# Nanobody variants against a putative Se/S carrier protein-like domain

The target was the putative Se/S carrier protein-like domain-containing protein from the Terrabacteria group.

Target sequence: MREKRPALVITFPTTAAAMGCETLCIERGLPGRTIPVPGEVAAGCGLAWKALPSDEELLRGELAAAGIPTEGYTVIDMWEVVR

Starting nanobody, numbered sequentially rather than by an antibody scheme: QVQLVESGGGLVQAGGSLRLSCAASGFTVSTALMAWYRQAPGKQRELVAAIASDGILAYADFVKGRFTISRGNAKNTVYLQMNSLSVEDTAVYYCATVLVDSSGALVEYWGQGTQVTVSS

Predicted structure:
Amino acid sequence: MREKRPALVITFPTTAAAMGCETLCIERGLPGRTIPVPGEVAAGCGLAWKALPSDEELLRGELAAAGIPTEGYTVIDMWEVVR
Amino acid sequence: QVQLVESGGGLVQAGGSLRLSCAASGFTVSTALMAWYRQAPGKQRELVAAIASDGILAYADFVKGRFTISRGNAKNTVYLQMNSLSVEDTAVYYCATVLVDSSGALVEYWGQGTQVTVSS
């Protein structure tokens, strides 16, 4: 079953920042996953981090503390598989 | 010690193909976002292709379906299959990643590069 749901999309100025975000999140068990940048979002590189809108405060804090530059935090509706 | 070693470059005629390899040690490539970059003389280094730990792919617009990034997890190696090469693809090709070191800091790792030269 698929539904459109709001998703937080974090964009990065460089691919290195996107790589760092994925690595950090895996290492620390942080929510989300890497996606190709959706067409609705302008970005400096072709990769983004997708999470729940409720994760924004946590992710902003963790990425800032790790020194990972971000370009934008955007909530958009995306199709998701829902159980 | 984290190390990335590129190989497979060389001289090739326009329209030809090459397969680049990036052998990794000191970490597992399937747990990291891996990328290929290139740098031509007088130009800035630019992204070519990337593969996320879960297999999501990204390609630069100039690739136009000609290149394929993949991962051989048994060999801890990332590949770039390059087809339909043109003179504009002439560059040094680099494999790269970002990892967390023992102090918790993010560190960029780059290979030394492999030269690809496309003759017309």
């Amino acid at each position: 079953m698929r539904e459109k749901r709001p998703a937080l999309v974090i964009t990065f100025p460089t691919t290195a920042a996107a790589m760092g975000c994925e690595t950090l999140c895996i290492e620390r068990g942080l929510p989300g996953r890497t996606i190709p940048v959706p067409g609705e979002v302008a970005a400096g590189c072709g990769l983004a981090w997708k999470a729940l809108p409720s994760d924004e405060e946590l992710l902003r804090g963790e990425l800032a503390a790790a020194g990972i530059p971000t370009e934008g935090y955007t909530v958009i509706d995306m199709w998701e598989v829902v159980r | 010690q984290v190390q990335l070693v590129e190989s497979g470059g060389g001289l090739v005629q326009a329209g030809g193909s090459l397969r680049l390899s990036c052998a990794a040690s000191g970490f597992t490539v399937s747990t990291a976002l891996m990328a290929w970059y290139r740098q031509a003389p007088g130009k800035q280094r630019e992204l070519v292709a990337a593969i996320a730990s879960d297999g999501i792919l990204a390609y630069a617009d100039f690739v136009k379906g000609r290149f394929t990034i993949s991962r051989g997890n048994a060999k801890n190696t990332v590949y770039l299959q390059m087809n339909s090469l043109s003179v504009e693809d002439t560059a040094v090709y680099y494999c790269a990643t970002v990892l967390v070191d023992s102090s918790g800091a993010l560190v960029e790792y780059w290979g030394q590069g492999t030269q690809v030269t496309v003759s017309s």

All structures and binding effects described here were computed, not measured.

1. With Leu99→Ile in CDR3, the complex was predicted to form less readily than with the starting nanobody, which remained the baseline. Leu99 had only grazed target Thr23, yet the variant could not be placed reliably on the target. So slight a contact did not explain the loss, though branching nearer the backbone may have disturbed the loop.

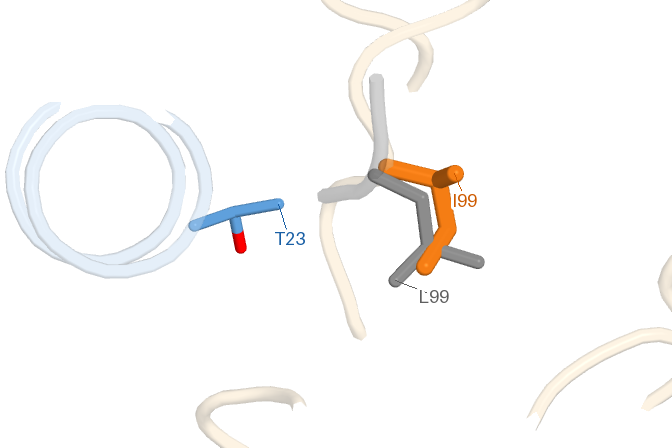
Leu99→Ile beside target Thr23, with the old side chain in gray, the new one in orange and the target in blue. Only one of the repeated predictions is pictured each time, with dashes for its possible hydrogen bonds; a bond that most other predictions lack is treated as absent in the text.

2. The Ile56→Thr design, changed in CDR2, was expected to bind about as well as the baseline and was not kept. Ile56 had rested against Ile35 and Pro36 on a target strand. Threonine retained the Pro36 contact and hydrogen-bonded to target Arg33, while binder Leu33 gained contact with target Thr34. These gains plausibly offset the lost hydrophobic contact.

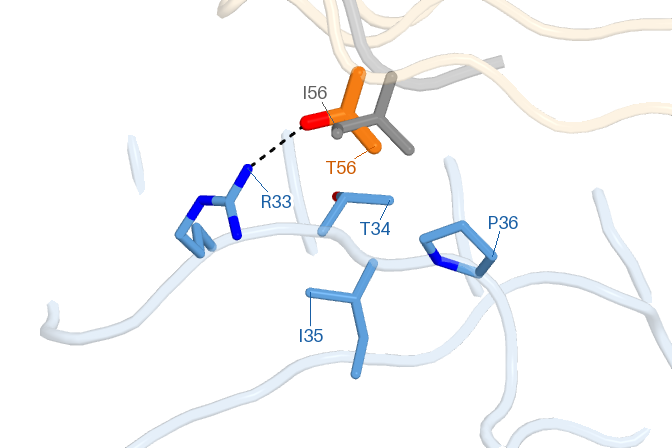
Ile56→Thr with target Arg33, Thr34, Ile35 and Pro36.

3. In the model, Ala52→Tyr in CDR2 appeared to leave the nanobody worse at binding. The alanine methyl had sat against target Thr34, and tyrosine yielded no dependable arrangement of the complex. There was probably too little room for a ring so near the strand.

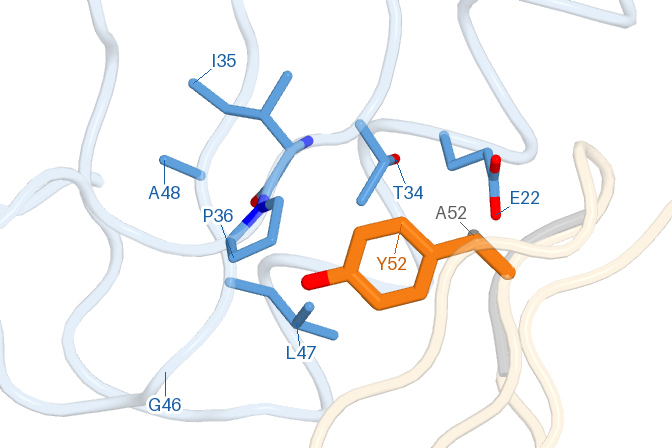
Ala52→Tyr laid onto the baseline pose, among target residues including Glu22, Thr34 and Leu47.

4. From what the model said, Ala58→Tyr in CDR2 with Val98→Leu in CDR3 likely diminished binding greatly. Ala58 had touched target Leu47. Val98 had nestled against Ala16, Met19 and Gly20 on a target helix, its backbone hydrogen-bonded to Thr23. The variant's position was uncertain, and either enlargement could have crowded a close fit.

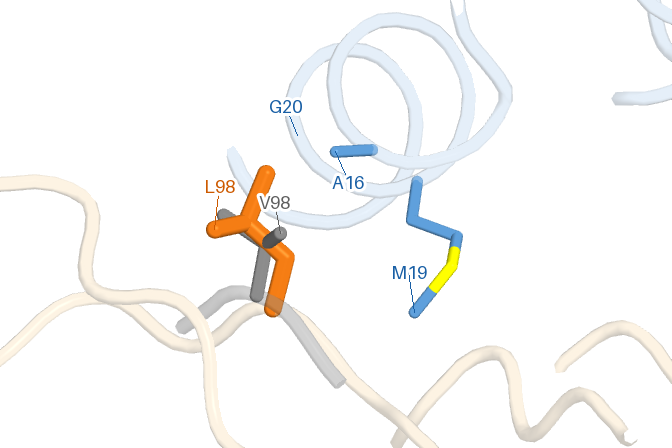
Val98→Leu facing target Ala16, Met19 and Gly20.

5. The Ser53→Phe design, changed in CDR2, seemed in the prediction to bind less strongly than the baseline. Ser53 had hydrogen-bonded to target Glu22 through both backbone and side chain. No trustworthy complex emerged with phenylalanine, which presumably suffered from putting a bulky nonpolar ring where a hydroxyl had met the carboxylate.

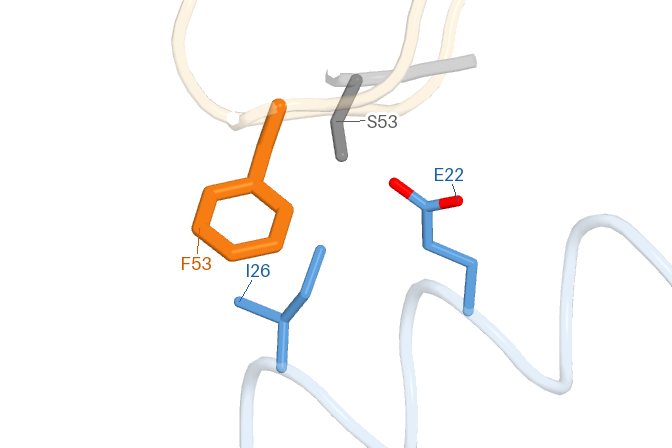
Ser53→Phe near target Glu22 and Ile26.

6. The computed expectation was that Val98→Phe in CDR3 weakened binding severely. Valine's fit against target Ala16, Met19 and Gly20 gave way to a poorly defined complex. This single change showed that position 98 was sensitive in its own right, probably because the small alanine and glycine let the helix approach too closely to admit a ring.

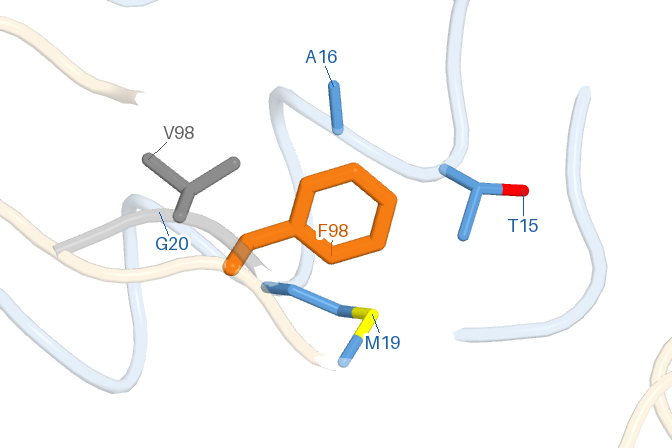
Val98→Phe with target Thr15, Ala16, Met19 and Gly20.

7. With Leu57→Glu in CDR2, the complex was predicted to form about as readily as before, and the baseline stood. Both side chains merely brushed target Pro36. Tolerance of a new charge suggested that this position faced mostly toward solvent.

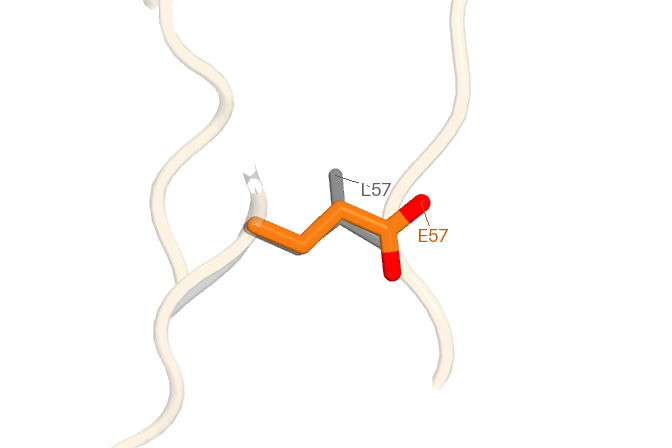
Leu57→Glu, with no target residue close enough to be drawn.

8. The design combining Ile56→Arg and Ala58→Ile in CDR2 was expected to bind less avidly than the baseline. The original pair had covered a hydrophobic patch formed by target Ile35, Pro36 and Leu47, whereas the variant found no clear seat. A long charged side chain at 56, extra bulk at 58, or both may have been responsible.

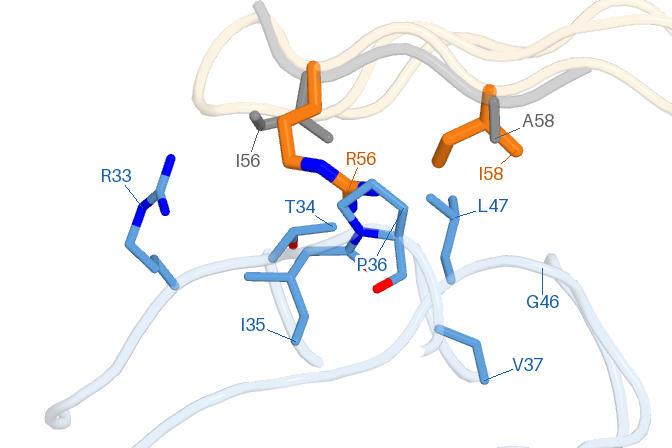
Ile56→Arg and Ala58→Ile laid onto the baseline pose, near target Arg33 to Val37, Gly46 and Leu47.

9. In the model, Ser53→Tyr with Ile56→Tyr in CDR2 appeared to make the nanobody a poorer binder. Ser53 had bonded to target Glu22 and Ile56 had lain against target Ile35 and Pro36, but the tyrosines' contacts could not be assigned reliably. The result echoed that of phenylalanine at 53, although neither tyrosine was tested alone.

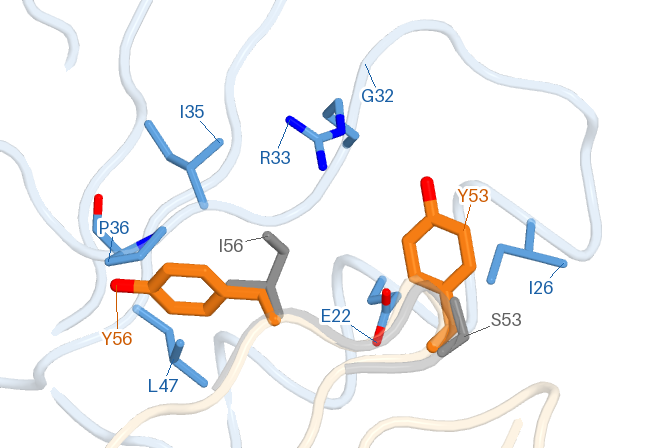
Ser53→Tyr and Ile56→Tyr laid onto the baseline pose, with target residues including Glu22, Ile26, Ile35 and Pro36.

10. According to the model, Ser53→Thr in CDR2 with Ala105→Leu in CDR3 likely had little effect on binding, and neither was carried forward. Threonine kept the backbone hydrogen bond to target Glu22 and traded the side-chain bond for packing against Glu22 and Ile26, perhaps an even exchange. Neither residue at 105 made lasting contact with the target.

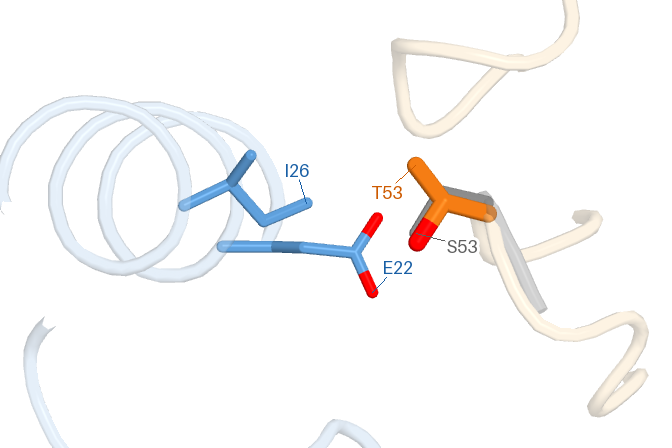
Ser53→Thr beside target Glu22 and Ile26.

11. The Leu33→Arg design, changed in CDR1, seemed in the prediction to bind far less strongly than the baseline. Leu33 had sat among target Met19, Glu22 and Leu47, with a backbone hydrogen bond to Glu22. Arginine might in principle have paired with that glutamate, but no convincing complex resulted. It was probably too long for this partly hydrophobic space.

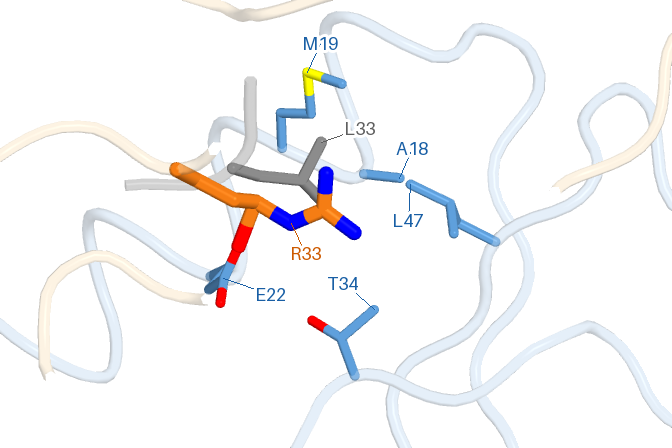
Binder Leu33→Arg among target Ala18, Met19, Glu22, Thr34 and Leu47.

12. The computed expectation was that Ala58→Pro in CDR2 weakened binding sharply. Alanine had leaned on target Leu47, and the proline variant's placement was unresolved. Proline restricts the backbone and lacks an amide hydrogen, so it may have distorted this stretch of the nanobody.

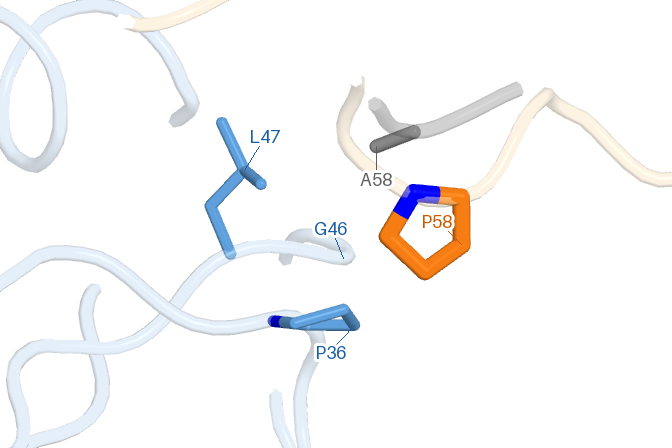
Ala58→Pro laid onto the baseline pose, near target Pro36, Gly46 and Leu47.

13. With Val98→Trp and Val100→Gln in CDR3, the complex was predicted to form far less readily. The valines had lined the target helix, Val98 at Ala16, Met19 and Gly20, and Val100 at Thr23 and Glu27. The variant had no well-defined binding position. Crowding by tryptophan would fit the phenylalanine result at 98, but glutamine could also have contributed.

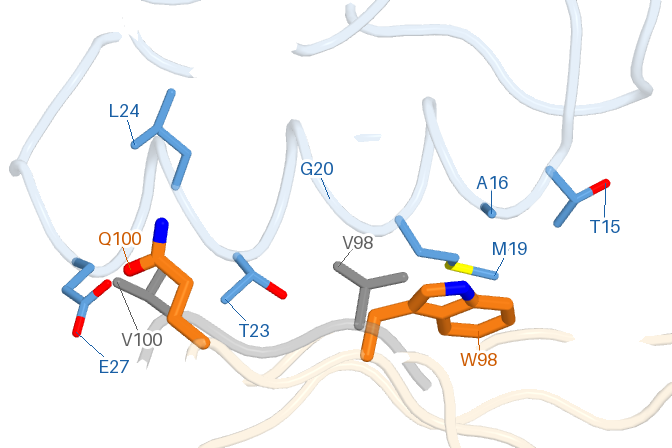
Val98→Trp and Val100→Gln along target residues including Ala16, Met19, Gly20, Thr23 and Glu27.

14. The Asp54→Asn design, changed in CDR2, was expected to bind far more avidly and became the new baseline. Aspartate had only skimmed target Arg33 and Thr34, whereas asparagine hydrogen-bonded to the Thr34 backbone. Its amide can donate a hydrogen bond where a carboxylate cannot, and it probably cost less to bury against the strand. The gain came even though framework Tyr37 lost contact with target Thr15 and Met19.

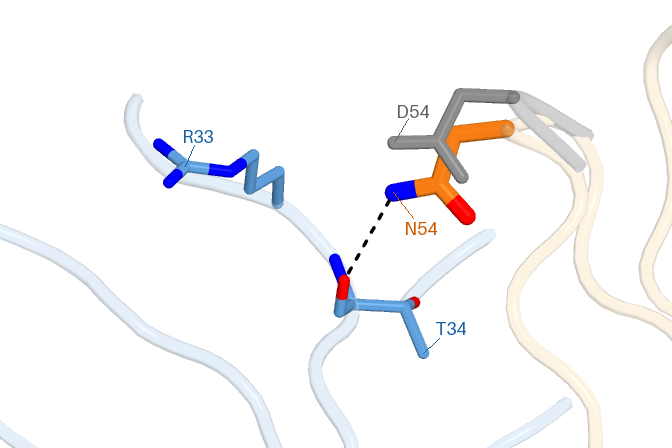
Asp54→Asn beside target Arg33 and Thr34.

15. In the model, Leu33→Ser in CDR1 with Leu57→Thr in CDR2 appeared to leave the nanobody better at binding, and both joined Asn54 in the baseline. Ser33 stayed against target Met19, gave up target Leu47 and offered its hydroxyl to target Glu22. Position 57 hardly reached target Leu47 before or after. Binder Ala35, Ala58 and Leu106 gained contacts with target Met19, Gly46 and Thr23, respectively. The smaller serine may have let the surfaces settle closer, but the two changes were not separated.

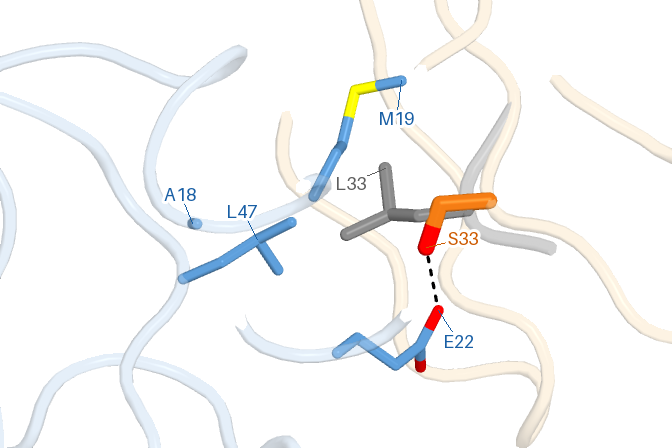
Leu33→Ser among target Ala18, Met19, Glu22 and Leu47.

16. From what the model said, Glu108→Asp in CDR3 likely diminished binding greatly, so glutamate stayed. Glu108 had made glancing contact with target Ala16. The shorter aspartate held no consistent contact, and binder Val98 also lost touch with Ala16. These small differences did not fully explain so large a drop, though glutamate may have helped position the loop.

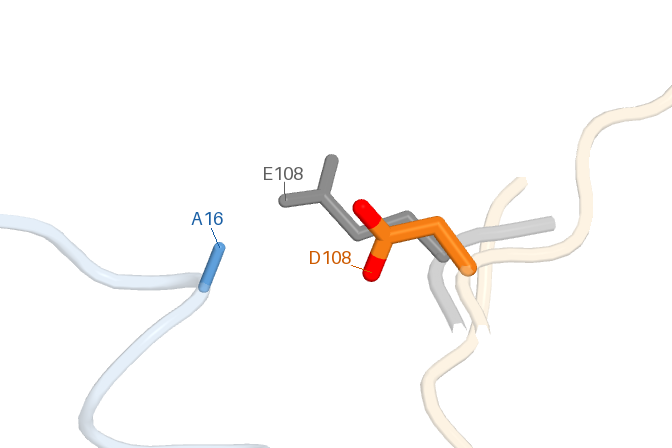
Glu108→Asp near target Ala16.

17. The Val100→Leu design, changed in CDR3, seemed in the prediction to bind more strongly than the baseline and was kept. Both residues lay against target Glu27, so no new partner accounted for the gain. Leucine's longer reach may have covered the glutamate's nonpolar stem more fully.

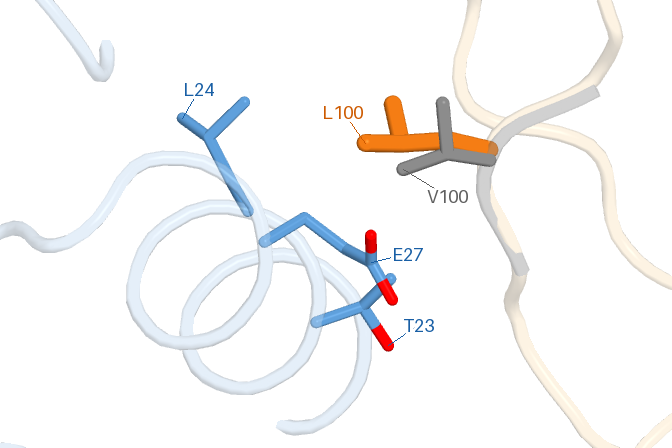
Val100→Leu beside target Thr23, Leu24 and Glu27.

The best design overall carried Leu33→Ser, Asp54→Asn, Leu57→Thr and Val100→Leu. It was predicted to bind far better than the starting nanobody, with a confidently modelled interface.

Final sequence: QVQLVESGGGLVQAGGSLRLSCAASGFTVSTASMAWYRQAPGKQRELVAAIASNGITAYADFVKGRFTISRGNAKNTVYLQMNSLSVEDTAVYYCATVLLDSSGALVEYWGQGTQVTVSS

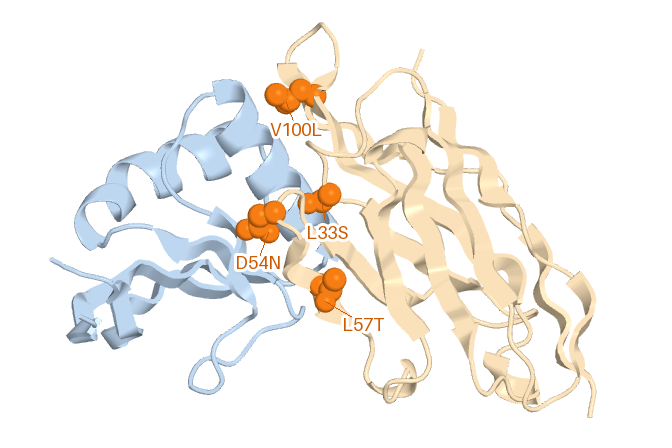
The whole final complex, with the target in pale blue, the binder in pale orange and the side chains that differ from the start as orange spheres.

Along the target helix, the predictions favored aliphatic side chains in CDR3: a compact valine at 98 against Ala16, Met19 and Gly20, leucine at 100 against Glu27, and leucine at 106 against Gly20, Thr23 and nearby Ile68. Target Glu22 was well served by small hydroxyl-bearing residues at binder positions 33 and 53. On the target strands, the predictions favored a neutral amide at 54 for the Thr34 backbone, the only large single gain. Alanines at 52 and 58 fitted against target Thr34 and Leu47, while position 56 accepted isoleucine or threonine over Pro36. Position 57 was permissive.

The predictions disfavored aromatic rings at binder positions 52, 53 and 98, arginine at 33 and proline at 58. They also favored retaining Leu99 and Glu108, where even conservative replacements lowered modelled binding although both residues made little direct contact with the target.